# Fitting a minibinder to a Flavobacterium choice-of-anchor J protein

The surface this binder covers is a patch of strands and loops, where aromatic rings lie among threonines, glutamines and charged side chains. It belongs to a choice-of-anchor J domain-containing protein from an unclassified Flavobacterium. The binder has 72 residues and faces it mainly with helices 1 and 3.

Target sequence: MKNTKKILFSLFAISLLSLTGCTKDEDFELYSVKKTIFHEEFTNSQDGTILDTPLWANVAQTGTKKWSEQVYSDNGYAEFTSYQSGQAVNVGWLISPPIDMNKQDGEKLVFQSAQNFLKLADNSLELMVSTDYDGTNFSTSSWEKLNAIVPTPETEKYLFINSGEIDLSQYSGTLYFAFRVRGSGTNTNLTGTYQIDNIRIFY

Starting binder: QSKERDIKSLIRLLEIKKEKVSKYESEEAKENIKAIEEQIELFKSGDLSEDEMDDLYRDLANKLEAFLRDNR

Computed backbone of the complex, before any changes:
């Protein structure tokens, strides 16, 4: 019973005395502040229309299906499905406004997503980013997939789940992020629907 | 438990559509409300497979979306 327990007690007692200092409230408030540089909640959406949220690009890369705006209980969200397109493959992109990555560091992205009627993983939702897209060069720009938590066939229908925090701090300059969905209008195992909402970038 | 959760989820989706259609008072809106309520009772019966329920829901949902679009 030498110095080990006494040292542990001393460190614990010193920590308790430090926590009673008169500056802790100011430090607590400063530490808790997070800065948002981008958010989208689709609040100005019209139910059941082709998505035309300002500064977002809505691109049918393969086939003709585009992202739509949906509203439920005054909550807007983005939705994509290949259901009844009649097309063997649908690939749709919802591309963000430009994000300025030069003014801060430690940027993280979060979003929520939901699904209906997924059966197979090939019916996918993917988070994509580009630093060389410029709003006009979609077919020639480079896009990288980032890991995010997205719904699977086992996720409850219409349950919005959190993406987790996606680290964007490696990027500088102008960043675009995008949601890419792949499905089919002729393969009944690939006609699932995805929803996106509550997008935020913060540091 | 999987089928029971699917039935509850589809009924929730039907209630969402019912709320949207309920904003209108036309005879077509009333017929659509009746169709929604009948499908809810059909799904509660437990007589259908998951695929049959998904197909019936999606067929009805498409008709309801067309109604909502035409009356917007």

All structures and binding outcomes here are computed, with none measured in an assay. Each step makes replacements in the binder and is compared with the running best, initially the starting design.

## 1. What do R12G and Y57F do?

R12 in helix 1 grazes target Y158, while Y57 in helix 3 rests against target F117.

Prediction: Computed binding goes down, so the starting design stays. F57 keeps the ring contact, but G12 has no lasting partner, and binder L10 loses target F117 and K157. Glycine may loosen the helix.

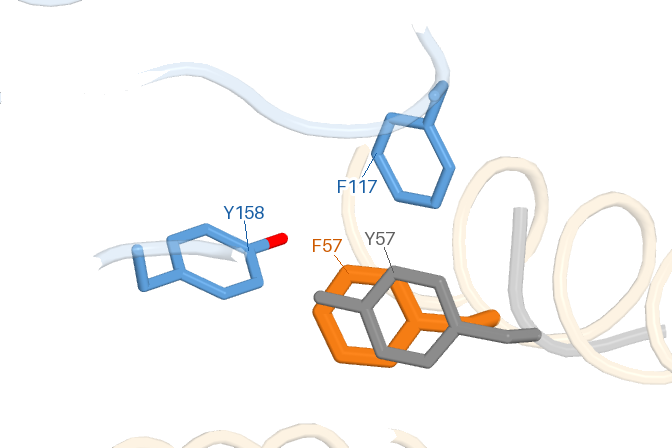
Y57F, with the old side chain in gray, the new one in orange, and target F117 and Y158 in blue. Throughout, dashed lines are the polar contacts of just the one model drawn; some don't hold up in repeat predictions, and the text doesn't count them.

## 2. How do L13M and E65D fare?

L13 in helix 1 touches target Y158. E65 in helix 3 sits near target D47, another negative charge.

Prediction: This design is predicted to bind more tightly and becomes the running best. M13 reaches both target Y72 and Y158, and D65, still near target D47, hydrogen bonds to target Q70. Flexible methionine may fit the rings better, though either replacement could be responsible.

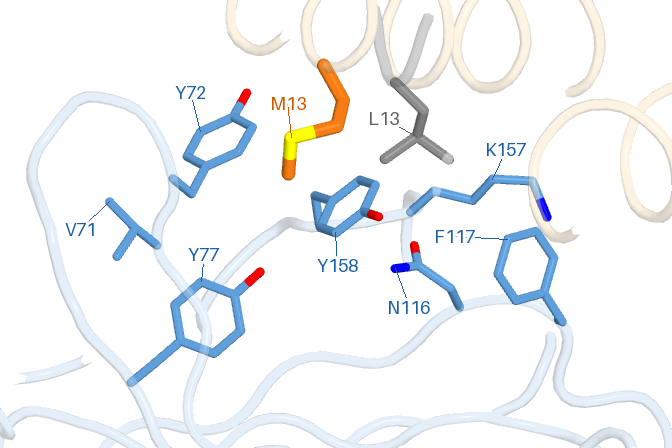
L13M among target residues including Y72, Y77 and Y158.

## 3. What follows from K20H and R69D?

K20 in helix 1 forms a salt bridge with target D47. R69 in helix 3 lies against target G48 and T49, bonding to the backbone of D47 and G48.

Prediction: Computed binding goes up sharply, and both replacements carry forward. H20 hydrogen bonds to target D47 and touches V71. D69 keeps target T49 and bonds to the I50 backbone, while binder K17 gains target Q70. Together, the shorter side chains may seat the helices better.

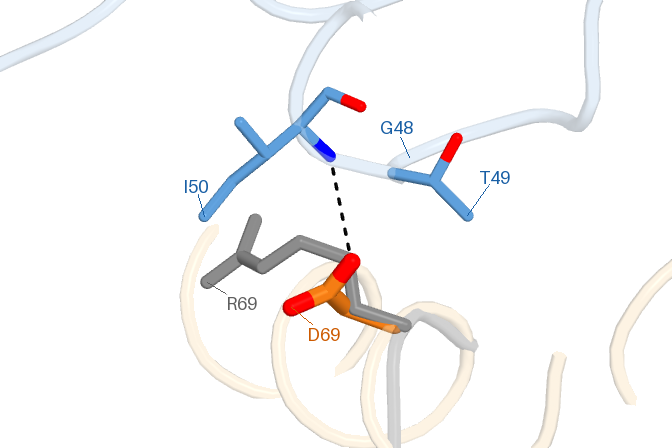
R69D beside target G48, T49 and I50, with the old binder overlaid on the new pose.

## 4. What happens with D6S and K17Q?

Both helix 1 residues form salt bridges, D6 with target K157 and K17 with target D47. K17 also bonds to target Q70.

Prediction: The variant is predicted to bind far more weakly and is dropped. S6 hydrogen bonds to target K157, but Q17 holds no steady contact. Losing the charge pairs is a likely cause.

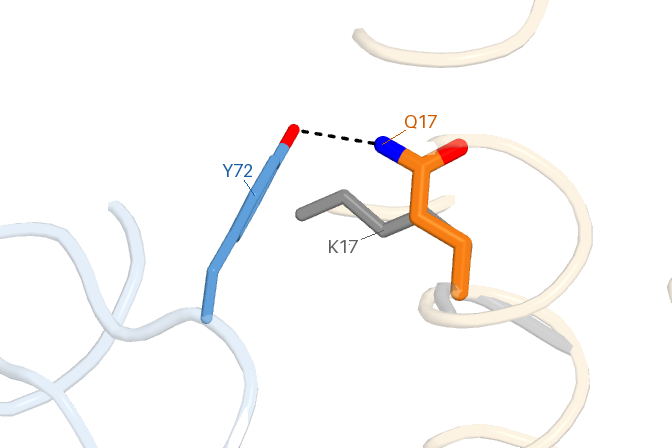
K17Q near target Y72, with the old binder overlaid on the new pose.

## 5. What about R58L and D69V?

R58 in helix 3 lies against target Y83 and F117 and hydrogen bonds to T81 and T191. D69 meets target T49 and the I50 backbone.

Prediction: Computed binding goes down steeply, leaving the running best unchanged. The binder cannot be placed reliably, so its new contacts are unknown. Neither hydrophobic side chain can supply the old hydrogen bonds, which may matter.

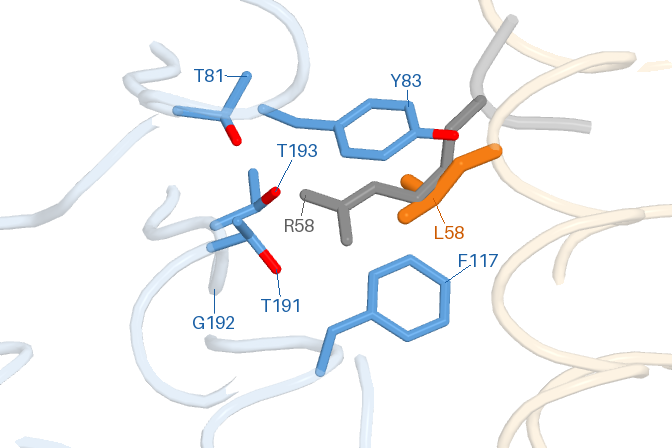
R58L with target T81, Y83, F117 and T191.

## 6. Where do R58V and D65F lead?

R58 bonds to target threonines beside Y83 and F117. D65 touches target G48 and bonds to Q70, near E79.

Prediction: Much weaker binding is predicted, and neither replacement stays. No dependable binding arrangement emerges. Plausibly, nonpolar side chains suit these polar partners poorly.

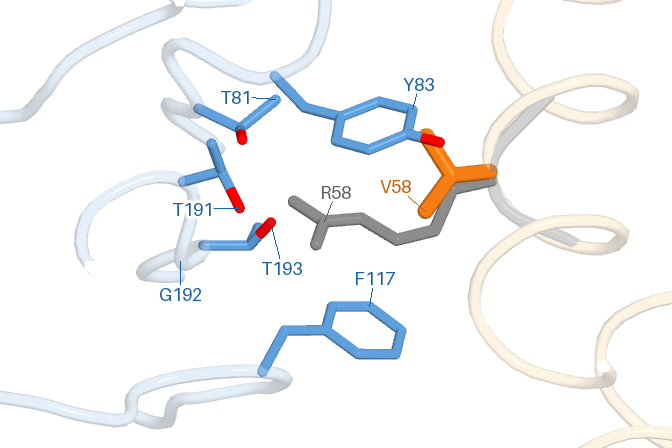
R58V near target Y83, F117 and T191, with the variant overlaid on the earlier pose.

## 7. How do R58W and D65N compare?

The same residues change: R58, against target Y83 and F117, and D65, bonded to target Q70.

Prediction: Computed binding again goes far down, and the pair is discarded. The pose is too uncertain to explain why, although tryptophan's ring may be a poor substitute for arginine's flexible reach and hydrogen bonding.

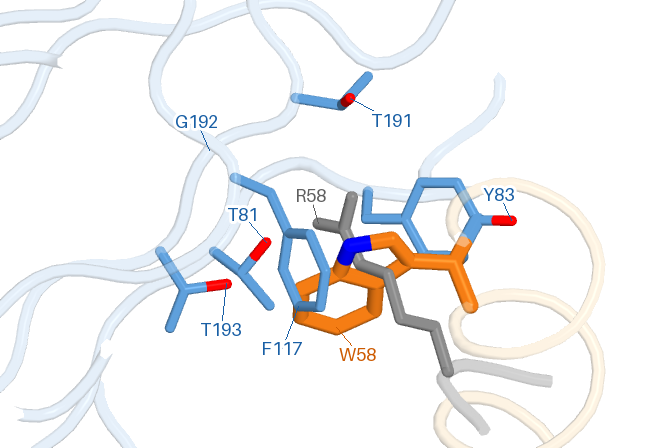
R58W with target T81, Y83, F117 and T191.

## 8. What comes of H20K and E50N?

H20 contacts target D47 and V71, while E50 in helix 3 pairs with target K157.

Prediction: This variant is expected to bind much more weakly and is set aside. K20 restores a salt bridge to target D47, but N50 has no stable partner. Binder K17 and D69 also lose their bonds to target Q70 and I50, suggesting a disturbance beyond the replaced positions.

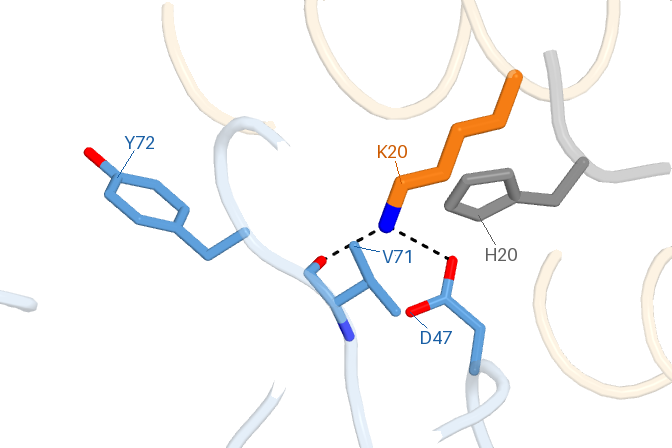
H20K beside target D47, V71 and Y72.

## 9. What if H20K comes with R58Q?

H20 hydrogen bonds to target D47, and R58 to target T81 and T191.

Prediction: A large fall in computed binding leaves the running best in place. The binder shifts, and K20 only brushes target Q46. Q58 still touches target Y83 and F117 without the threonine bonds, hinting that ring contact alone is insufficient.

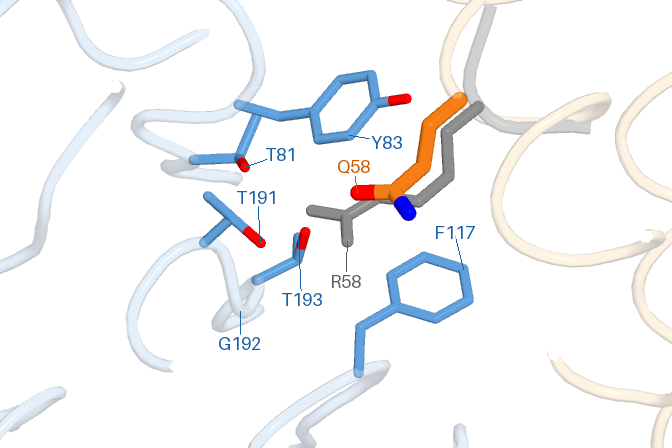
R58Q with target T81, Y83, F117 and T191.

## 10. What do N62S and R72E change?

N62 in helix 3 bonds to target Q84. The terminal R72 touches target T49, bonds to the I50 backbone and pairs with D52.

Prediction: Computed binding goes down markedly, so neither is kept. S62 retains target Q84, but E72 trades the old partners for target Q46. Repulsion from target D52 may displace the binder's tail.

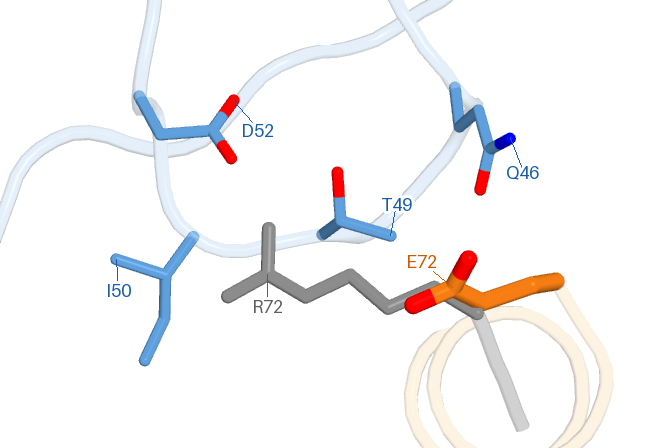
R72E with target Q46, T49, I50 and D52.

## 11. How do I16Y and R58E play out?

I16 in helix 1 leans on target Y72, and R58 occupies the target site around Y83, F117 and T191.

Prediction: The design is predicted to bind far more weakly and is dropped. In a different pose, Y16 touches target Y72 and Y158 and bonds to Y77, while E58 has no lasting contact. The tyrosine's gains apparently cannot offset the other changes.

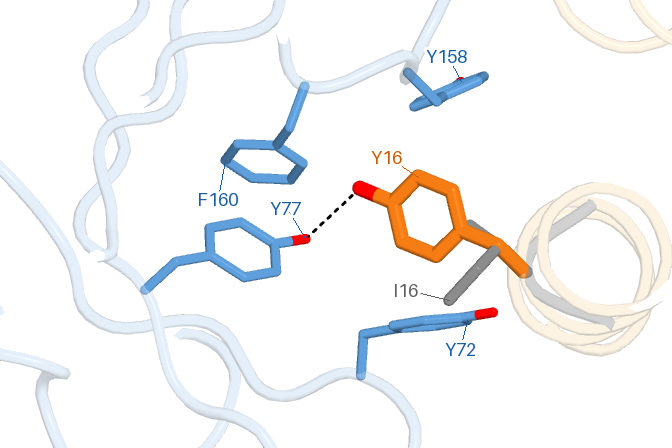
I16Y near target Y72, Y77 and Y158, with the old binder overlaid on the new pose.

## 12. What is the effect of Q1E and L68T?

Q1, at the binder's tip, touches target E156. L68 in helix 3 rests on target D47.

Prediction: Computed binding goes down, and the running best stands. E1 loses contact, perhaps repelled by target E156. T68 bonds to the backbone of target D47, while binder H20 loses its bond to that residue. Either replacement could contribute.

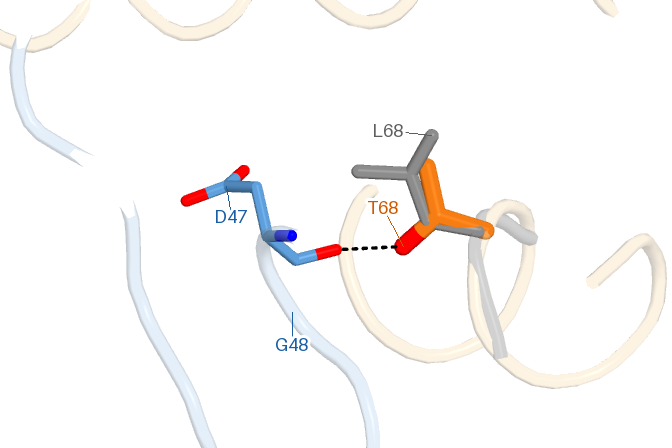
L68T beside target D47 and G48.

## 13. What results from Y57F and A61K?

Y57 lies against target F117. A61, a turn further along helix 3, has no steady target contact.

Prediction: Computed binding goes up, making this the running best. F57 keeps target F117, and K61 bonds to target Q70 and forms a salt bridge with E79. Lysine may also ease repulsion between binder D65 and target E79, though its effect is not isolated.

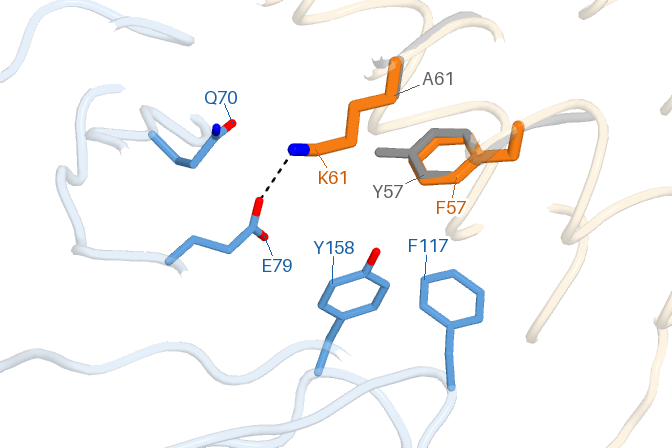
Y57F and A61K with target Q70, E79, F117 and Y158.

## 14. How do R12Q and R58T fare?

R12 now touches target Y72 and bonds to S73. R58 bonds to target T81, T191 and T193.

Prediction: Weaker binding is predicted, so the pair is dropped. Q12 instead meets L8 and F12 near the target's N-terminus. T58 keeps only target Y83, probably being too short to span the site.

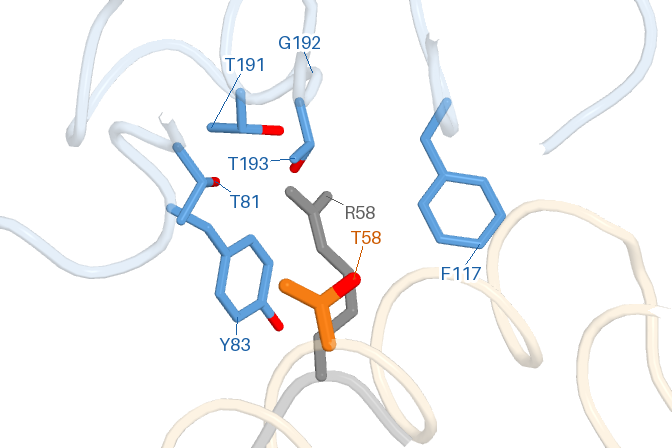
R58T with target Y83, F117, T191 and T193.

## 15. What happens with R58E and D69R?

R58 contacts the target's threonines and neighbouring rings, while D69 meets target T49 and the I50 backbone.

Prediction: Computed binding goes down, and neither replacement is adopted. E58 retains target Y83, F117 and T193, but not T81 or T191. R69 bonds to the target backbone at G48 instead, and binder R72 loses its bond to target I50. The thinner hydrogen bond network may explain the decline.

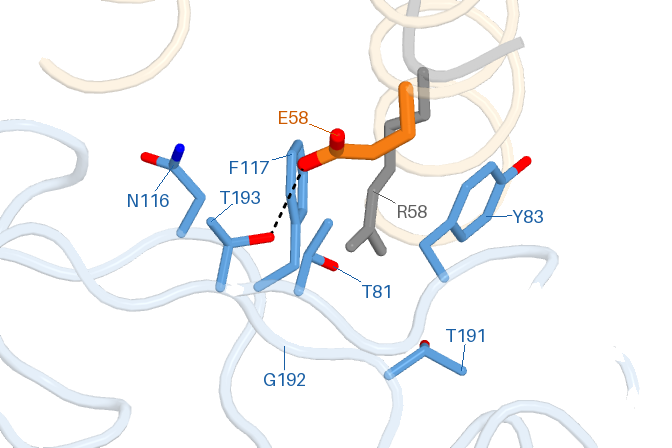
R58E with target T81, Y83, F117 and T193.

## What does this target want from a binder?

The overall best comes from step 13 and carries L13M, K20H, Y57F, A61K, E65D and R69D. It is predicted to bind far more tightly than the start, with a confidently modelled interface.

Final binder: QSKERDIKSLIRMLEIKKEHVSKYESEEAKENIKAIEEQIELFKSGDLSEDEMDDLFRDLKNKLDAFLDDNR

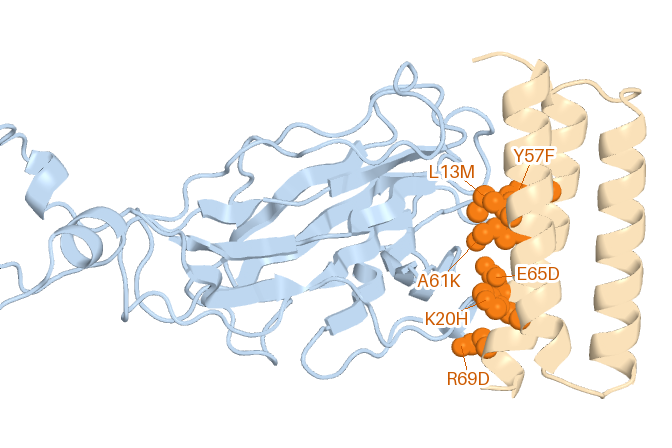
The final complex, with the target in pale blue, the binder in pale orange and side chains that differ from the start as orange spheres.

The predictions favor arginine at binder position 58, lying against target Y83 and F117 while bonding to nearby threonines. Every variant without it has weaker computed binding, although each includes a second replacement. They also favor hydrophobic side chains against the target's rings: binder M13 and I16 at target Y72, and binder F57 at target F117.

Around these, the favored design matches charges, pairing binder D6 and E50 with target K157, and binder K17, K61 and R72 with target D47, E79 and D52 respectively. Compact polar residues, binder H20, D65 and D69, hydrogen bond to target D47, Q70 and the I50 backbone.

The predictions argue against combinations that put glycine in helix 1, remove the charges at binder positions 6, 17 or 50, make the hydrogen bonding positions of helix 3 nonpolar, or place glutamate at either end of the binder, near the target's acidic residues.